Side-chain choices in a minibinder against a Ligilactobacillus XkdX family protein

The binder covers a largely helical surface of its target, an XkdX family protein from Ligilactobacillus, where a tryptophan and a methionine lie among polar and charged neighbours. All structures and binding outcomes here come from computation, and none has been measured.

Target sequence: MENGLAKKSPTVIKKQFEDQEMLWFPVMMGIATKAEMDKATMAEIQLLNEVANKKLELQRGLGLDGE

Starting binder, 94 residues: SKEEKEEELGEIQRMFIQRLEQLLKPIKKHPKASEEDIKRVEEIKRKIEETGVLSEKDMNFLLNLKARVGPGGASKYVDMLANMRKAQQEALAQ

Computed backbone of the complex, before any changes:
Amino acid sequence: MENGLAKKSPTVIKKQFEDQEMLWFPVMMGIATKAEMDKATMAEIQLLNEVANKKLELQRGLGLDGE
Amino acid sequence: SKEEKEEELGEIQRMFIQRLEQLLKPIKKHPKASEEDIKRVEEIKRKIEETGVLSEKDMNFLLNLKARVGPGGASKYVDMLANMRKAQQEALAQ
Repeated sequence: MENGLAKKSPTVIKKQFEDQEMLWFPVMMGIATKAEMDKATMAEIQLLNEVANKKLELQRGLGLDGE
Repeated sequence: SKEEKEEELGEIQRMFIQRLEQLLKPIKKHPKASEEDIKRVEEIKRKIEETGVLSEKDMNFLLNLKARVGPGGASKYVDMLANMRKAQQEALAQ
């Protein structure tokens, strides 16, 4: 039997990210509310952070290109 | 609950402080940001460390700073601070 389980509960995963930025970054970027993040699964949190990062990259590109 | 609200407000306070620290880096290099602007941002950070609140007066200063420096790295951190202040106001209203 494996001693290293790959599966963790959503609550444990949220705690292990102790980095509150993962939960707050989509709120900071204006793409989710805190209430939405509190209800989100880990997969949804990861997706929302990807979207937030893309928004940030797009804003940076628009500023550099002057569009 | 009261405990959950206090914890959420503490998290918001930490996010304010971290974003202000991130803001300081680009404004120290920005030609349209002065030493006075840098000192004002550091003062805002200190006030939040003591009170937990990003005041309307200080937020207005940050928005004026954003308007002066234009789009870019510093501007994004000011936008993040504004969104977090909205979250703080919502938490306080609850």

At the start, binder helix 1 lays E8, E11, I12 and M15 against target W24, while M15 and R19 touch target M28. From helix 4, M80, N83 and M84 also meet target M28. Each trial makes substitutions in the incumbent, the best binder so far, and is judged against it.

1. What happens with E11A+R19E, both in helix 1? Result: The variant is predicted to bind worse and is dropped. In the incumbent, E11 hydrogen-bonds to target Q20 and touches target W24, while R19 rests on target M28. The variant cannot be placed reliably, so shortening the first side chain and reversing the charge of the second are both possible causes.

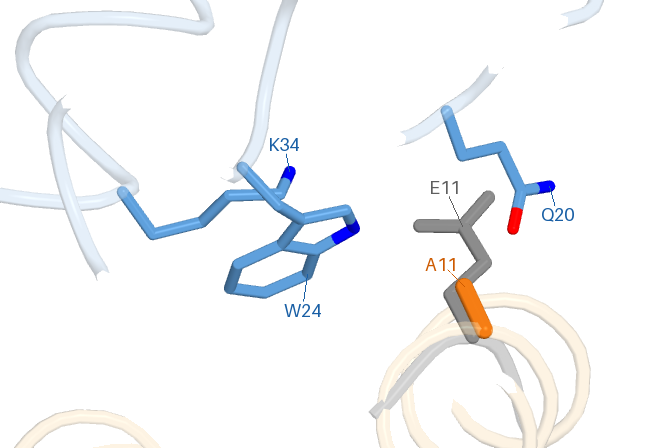
E11A beside target Q20, W24 and K34, with the old side chain gray, the new one orange and target residues blue. Dashes in these pictures mark polar contacts in a single prediction; the text follows the consensus of the predictions, so the two can differ.

2. How does helix 4 respond to M80E+A87L? Result: The modelled interface deteriorates sharply. M80 lies against target M28, and A87 only grazes target W24. Putting a carboxylate against methionine is plausibly costly, because the charge gives up water without gaining a partner, but no dependable structure emerges and the bulkier leucine may also matter.

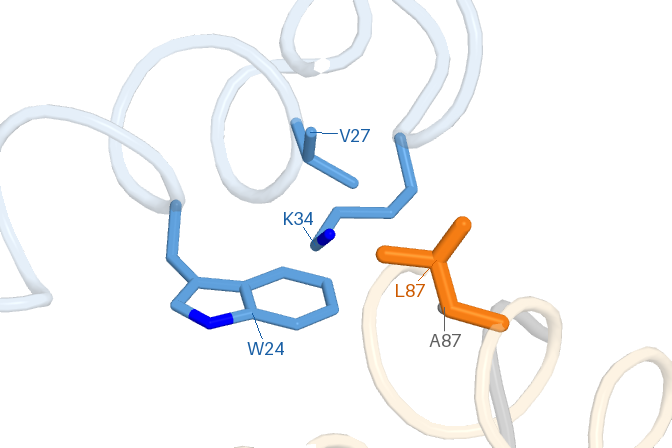
A87L near target W24, V27 and K34.

3. Does E8D, which removes a single methylene in helix 1, make a difference? Result: Predicted binding is far worse. E8 leans on target W24, close to the like charge of target D38. With no trustworthy placement for the variant, one can only infer that the shorter acid serves this spot poorly in the starting design.

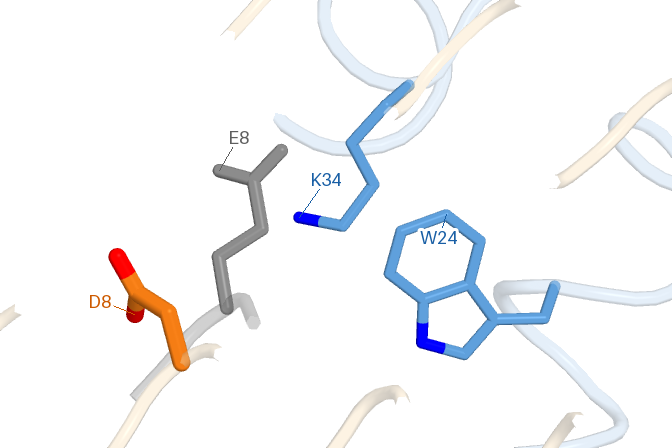
E8D beside target W24 and K34.

4. What about D79A+M84V in helix 4? Result: This pair is predicted to bind much worse. D79 hardly reaches target M28, whereas M84 contacts both target W24 and M28. Short, branched valine may fail to span them, although the variant's position is uncertain and the two substitutions are not separated.

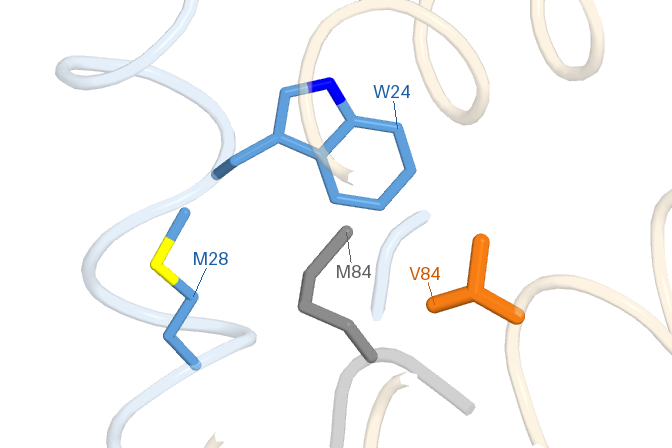
M84V with target W24 and M28.

5. And M84H on its own? Result: The modelled interface deteriorates greatly, and no reliable arrangement is found. Here the loss belongs to one position. Methionine offers target W24 and M28 a flexible, nonpolar chain, and a rigid, polar imidazole probably fits that surface less well.

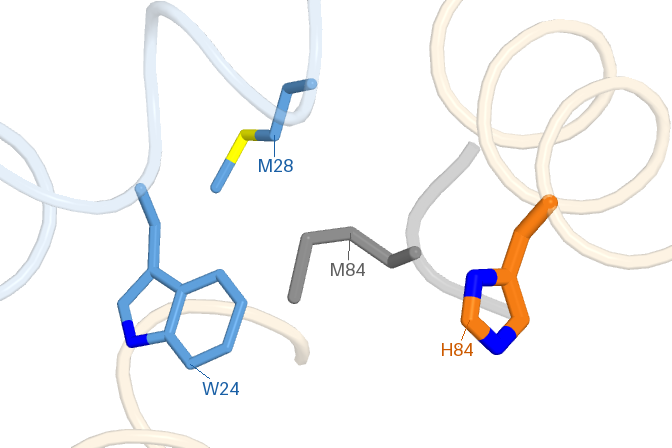
M84H next to target W24 and M28.

6. What follows from E8D+L81A, in helices 1 and 4? Result: The variant is predicted to bind far worse, so the starting design remains the incumbent. L81 has no consistent contact with the target, while E8 touches target W24. The new contacts cannot be read with confidence, but E8D alone already causes a large loss in this background, so little is learned about L81A.

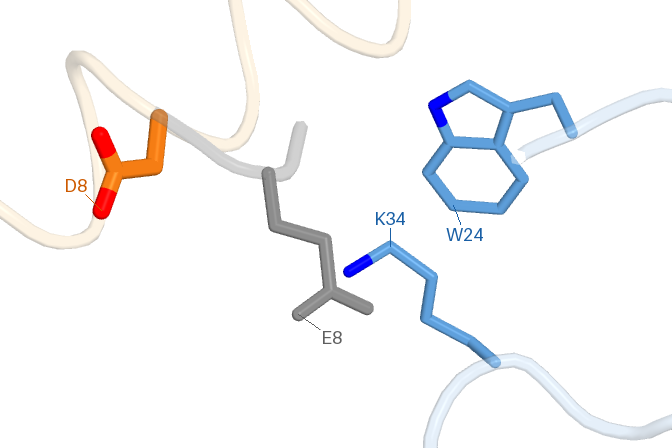
E8D and nearby target residues W24 and K34.

7. What does E11I+K76I do, with an isoleucine in each of helices 1 and 4? Result: The modelled interface improves, and this variant becomes the incumbent. I11 gives up glutamate's hydrogen bond to target Q20 and packs against target F17 and Q20. K76 sits near the like charge of target R60, whereas I76 nestles against target M29, L56 and Q59.

The binder also shifts. Its Y77 gains a hydrogen bond to target R60, its R14 trades a hydrogen bond with target Q20 for contact with target F17, and its E8 is no longer close to target D38. Less repulsion and more nonpolar packing are likely reasons, though neither substitution can be credited alone.

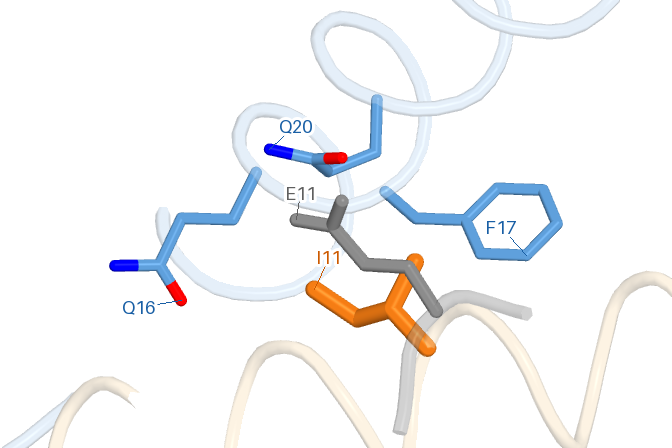
E11I among target Q16, F17 and Q20.

8. How does M80F+A87R fare in helix 4? Result: It is predicted to bind much worse. In the incumbent, M80 packs against target M28 and M29, and A87 now sits on target W24. Both replacements are larger, so crowding is a reasonable guess, but there is no credible model of the complex to confirm it.

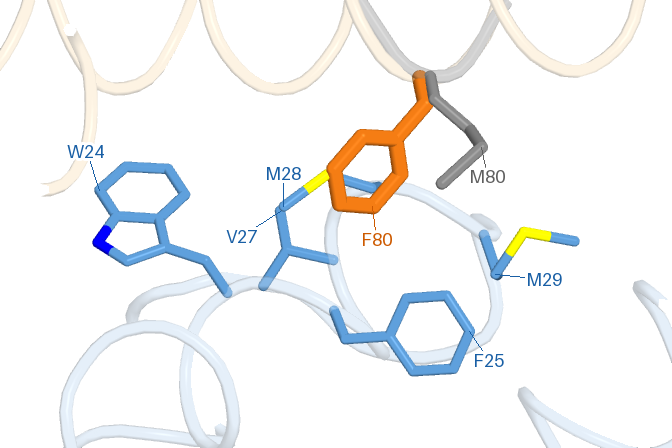
M80F near target W24, F25, V27, M28 and M29.

9. What is the effect of E7Q+M84I? Result: Predicted binding is worse, and the incumbent stays. Position 7 in helix 1 makes no lasting target contact either way. In helix 4, I84 keeps target M28 but loses target W24, and binder Y77 loses its hydrogen bond to target R60. Together with the valine and histidine variants, this suggests that position 84 needs methionine's reach as well as its nonpolar character.

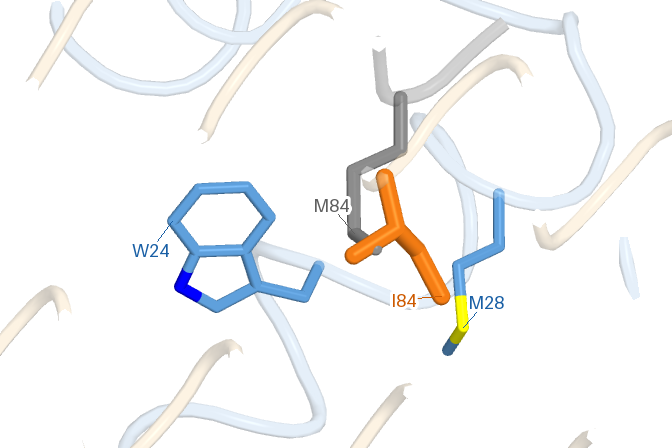
M84I beside target W24 and M28.

10. What if G73E adds an acidic side chain to helix 4? Result: The design is predicted to bind better, and the substitution is carried forward. Glycine's backbone hydrogen bond to target D65 gives way to a glutamate that lies along target R60 and forms a salt bridge with it. The binder moves, and its R14 leaves target F17. Pairing with the arginine's positive charge seems to outweigh those losses.

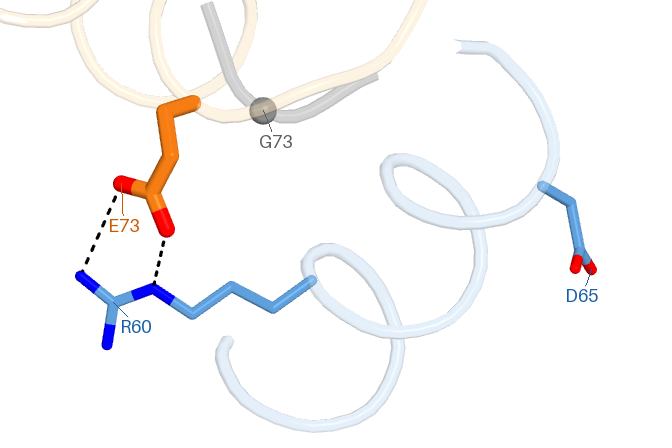
G73E with target R60 and D65.

11. Where does R19W in helix 1 lead? Result: The modelled interface deteriorates severely. R19 packs against target M28, as an arginine can through its flexible hydrocarbon stem. The variant has no well-defined placement, but a broad, rigid indole may simply not fit. A nonpolar neighbour does not guarantee room for a ring.

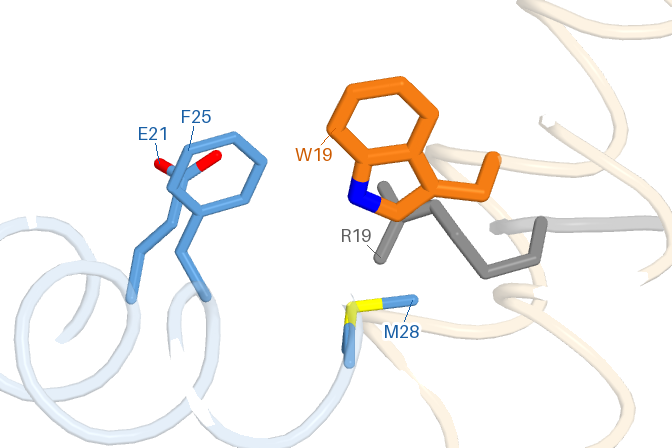
R19W near target E21, F25 and M28.

12. What comes of M15Y+E35P, in helices 1 and 2? Result: Predicted binding is essentially unchanged, and the pair is not adopted. Y15 preserves methionine's contacts with target W24 and M28 and also reaches target E21. Position 35 has no regular target partner before or after. The aromatic ring appears to be accommodated, but the added contact brings the pair no evident gain.

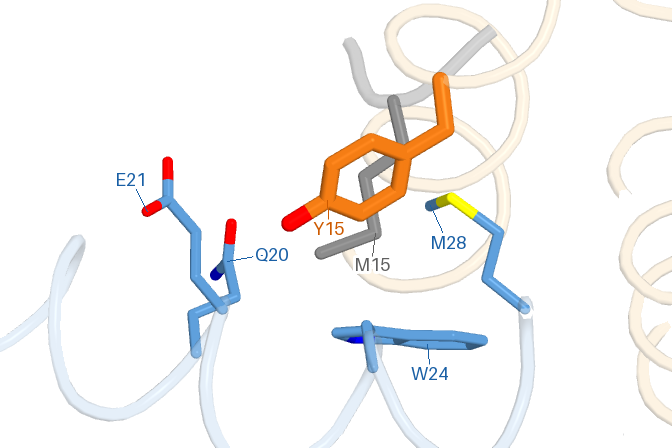
M15Y among target Q20, E21, W24 and M28.

13. How do two arginines in helix 4, Y77R+M80R, perform? Result: The variant is predicted to bind far worse. It replaces the tyrosine that hydrogen-bonds to target R60 and the methionine that covers target M28 and M29. Repulsion from target R60 or a charge on the nonpolar patch could be responsible, though the new geometry is too uncertain to tell.

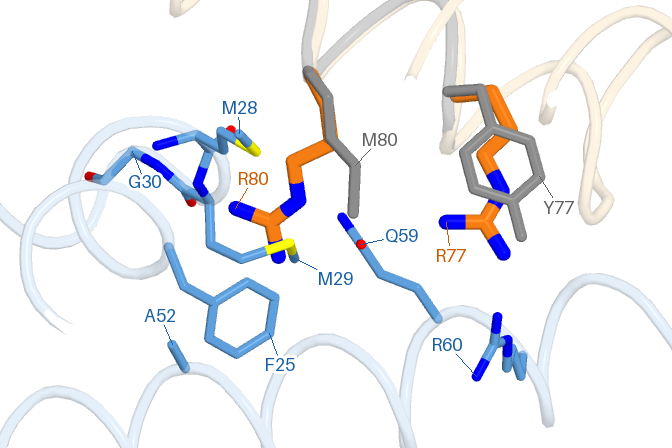
Y77R+M80R with target residues including M28, M29, Q59 and R60.

14. What do two rings in helix 1, E8Y+M15F, bring? Result: A large deterioration of the modelled interface follows, leaving no dependable arrangement. Both original residues touch target W24, and M15 also meets target M28. Since tyrosine is tolerated at position 15 in trial 12, suspicion leans toward E8Y, but this trial does not isolate it.

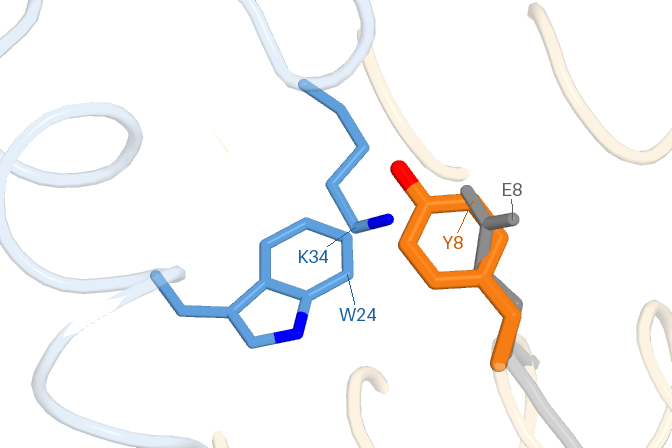
E8Y beside target W24 and K34.

15. How does Q18I+I76H compare with the incumbent? Result: It is predicted to bind much worse. Q18 in helix 1 has no stable target contact, while I76 in helix 4 now rests against target L56, Q59 and R60. Polar histidine may be a poor match for the hydrocarbon parts of those side chains, although the complex is unresolved and Q18I could contribute.

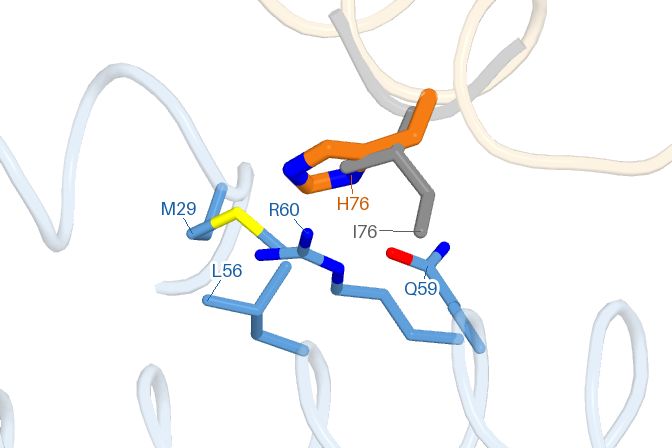
I76H near target M29, L56, Q59 and R60.

16. Suppose one side chain grows and another shrinks, as in E8F+I76V: what then? Result: The modelled interface deteriorates greatly. Phenylalanine replaces the acid beside target W24, and valine offers one carbon fewer to target L56, Q59 and R60. Either change might unsettle the fit, and without a reliable structure the contacts cannot decide between them.

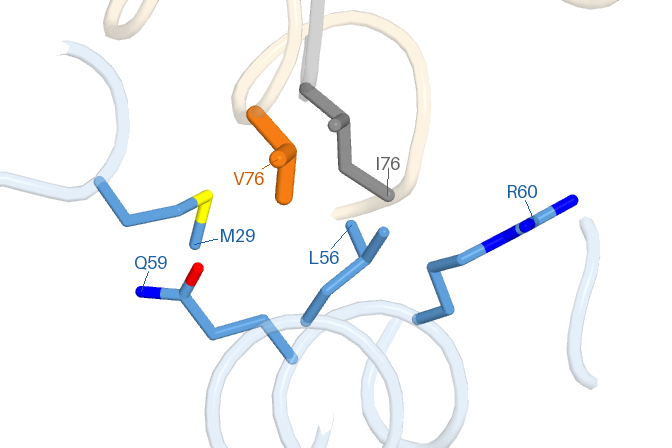
I76V with target M29, L56, Q59 and R60.

17. What does helix 4 make of I76L+M80G? Result: Predicted binding is far worse, with no convincing placement on the target. Leucine reshapes the side chain facing target L56, Q59 and R60. Glycine removes the one covering target M28 and M29 and also tends to loosen helices, making it the likelier, though unproven, cause.

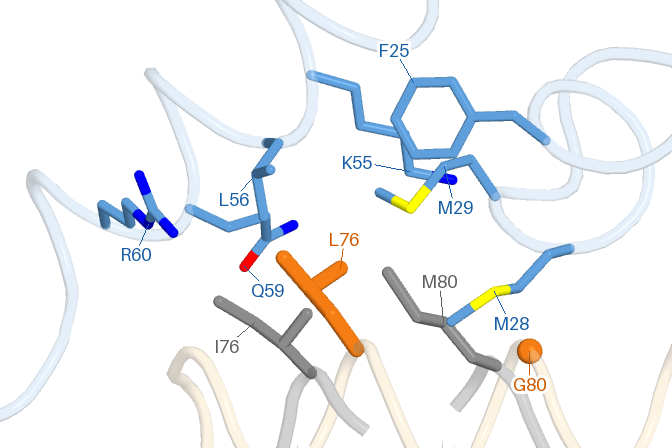
I76L+M80G with target residues including M28, M29, L56, Q59 and R60.

18. Does the length of the acid matter in E73D? Result: The modelled interface holds about level, and the incumbent keeps E73. From the same place in helix 4, aspartate retains the salt bridge to target R60 but loses glutamate's packing against it. This suggests that the charge pairing matters more than the extra methylene.

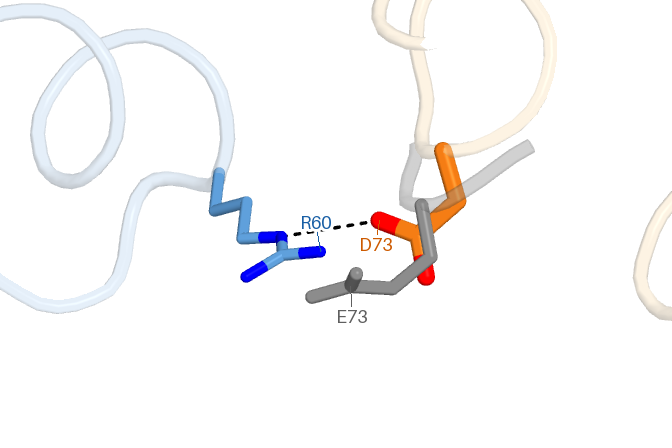
E73D beside target R60.

19. What happens with E8D+R14Y in helix 1? Result: The variant is predicted to bind far better and becomes the incumbent. R14 has no persistent target contact, whereas Y14 packs against target I13, K14 and F17, whose hydrocarbon surfaces plausibly suit a ring. D8 stays on target W24 and gains a salt bridge to target K34, despite lying near the like charge of target D38.

As the binder shifts, its E6 meets target K7, its E7 touches target Q16 and hydrogen-bonds to target Q20, and its Y77 loses the bond to target R60. E8D is costly in trials 3 and 6, so its effect seems to depend on the surrounding sequence and how the binder sits. The gain here belongs to the pair.

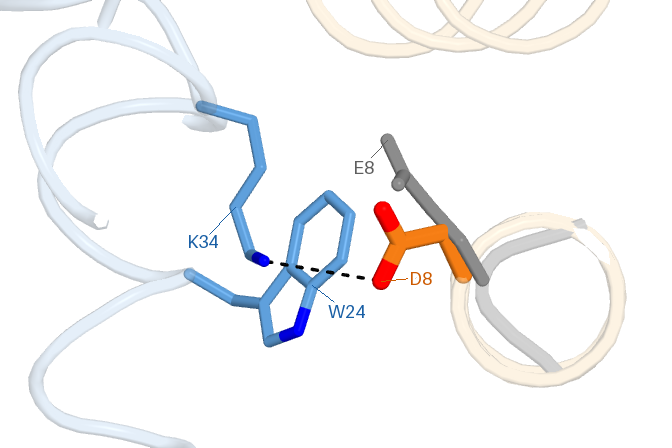
E8D with target W24 and K34.

The best design overall carries E8D+E11I+R14Y+G73E+K76I. It is predicted to bind far better than the start, and its interface is modelled with confidence.

Final sequence: SKEEKEEDLGIIQYMFIQRLEQLLKPIKKHPKASEEDIKRVEEIKRKIEETGVLSEKDMNFLLNLKARVGPGEASIYVDMLANMRKAQQEALAQ

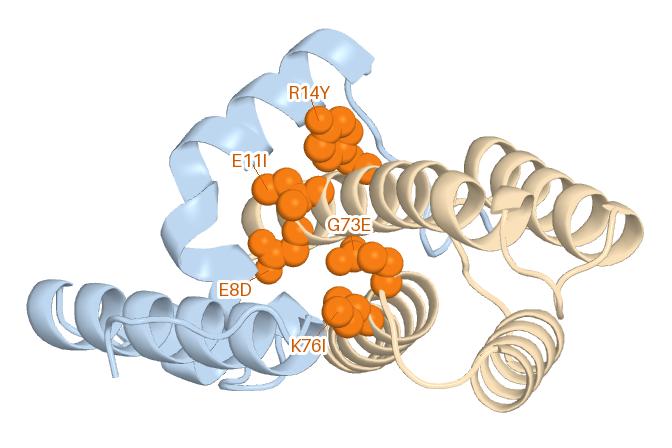
The whole final complex, with the target pale blue, the binder pale orange and side chains that differ from the start as orange spheres.

What, then, does this target want from a binder? The predictions favor a nonpolar centre over target W24, M28 and M29, supplied by binder I12, M15, M80 and M84. Beside it, binder R19 touches target M28 and binder N83 hydrogen-bonds to that residue's backbone. Flexible methionine is preferred at 84 and apparently at 80, although position 80 is only ever changed alongside another. Position 15 seems to accept tyrosine as well.

Around that centre, the predictions favor isoleucine at 11 and tyrosine at 14 against target F17, and isoleucine at 76 against target L56, Q59 and R60, each supported as part of a pair. Position 73 calls for an acid of either length opposite target R60. Position 8 also does best as an acid, with aspartate favored only in the final setting, where it reaches target K34.

The models argue against tryptophan at 19 and histidine at 84. Less directly, they discourage positive charge near target R60, rings at 8, branched side chains at 84, and a charged residue, phenylalanine or glycine at 80.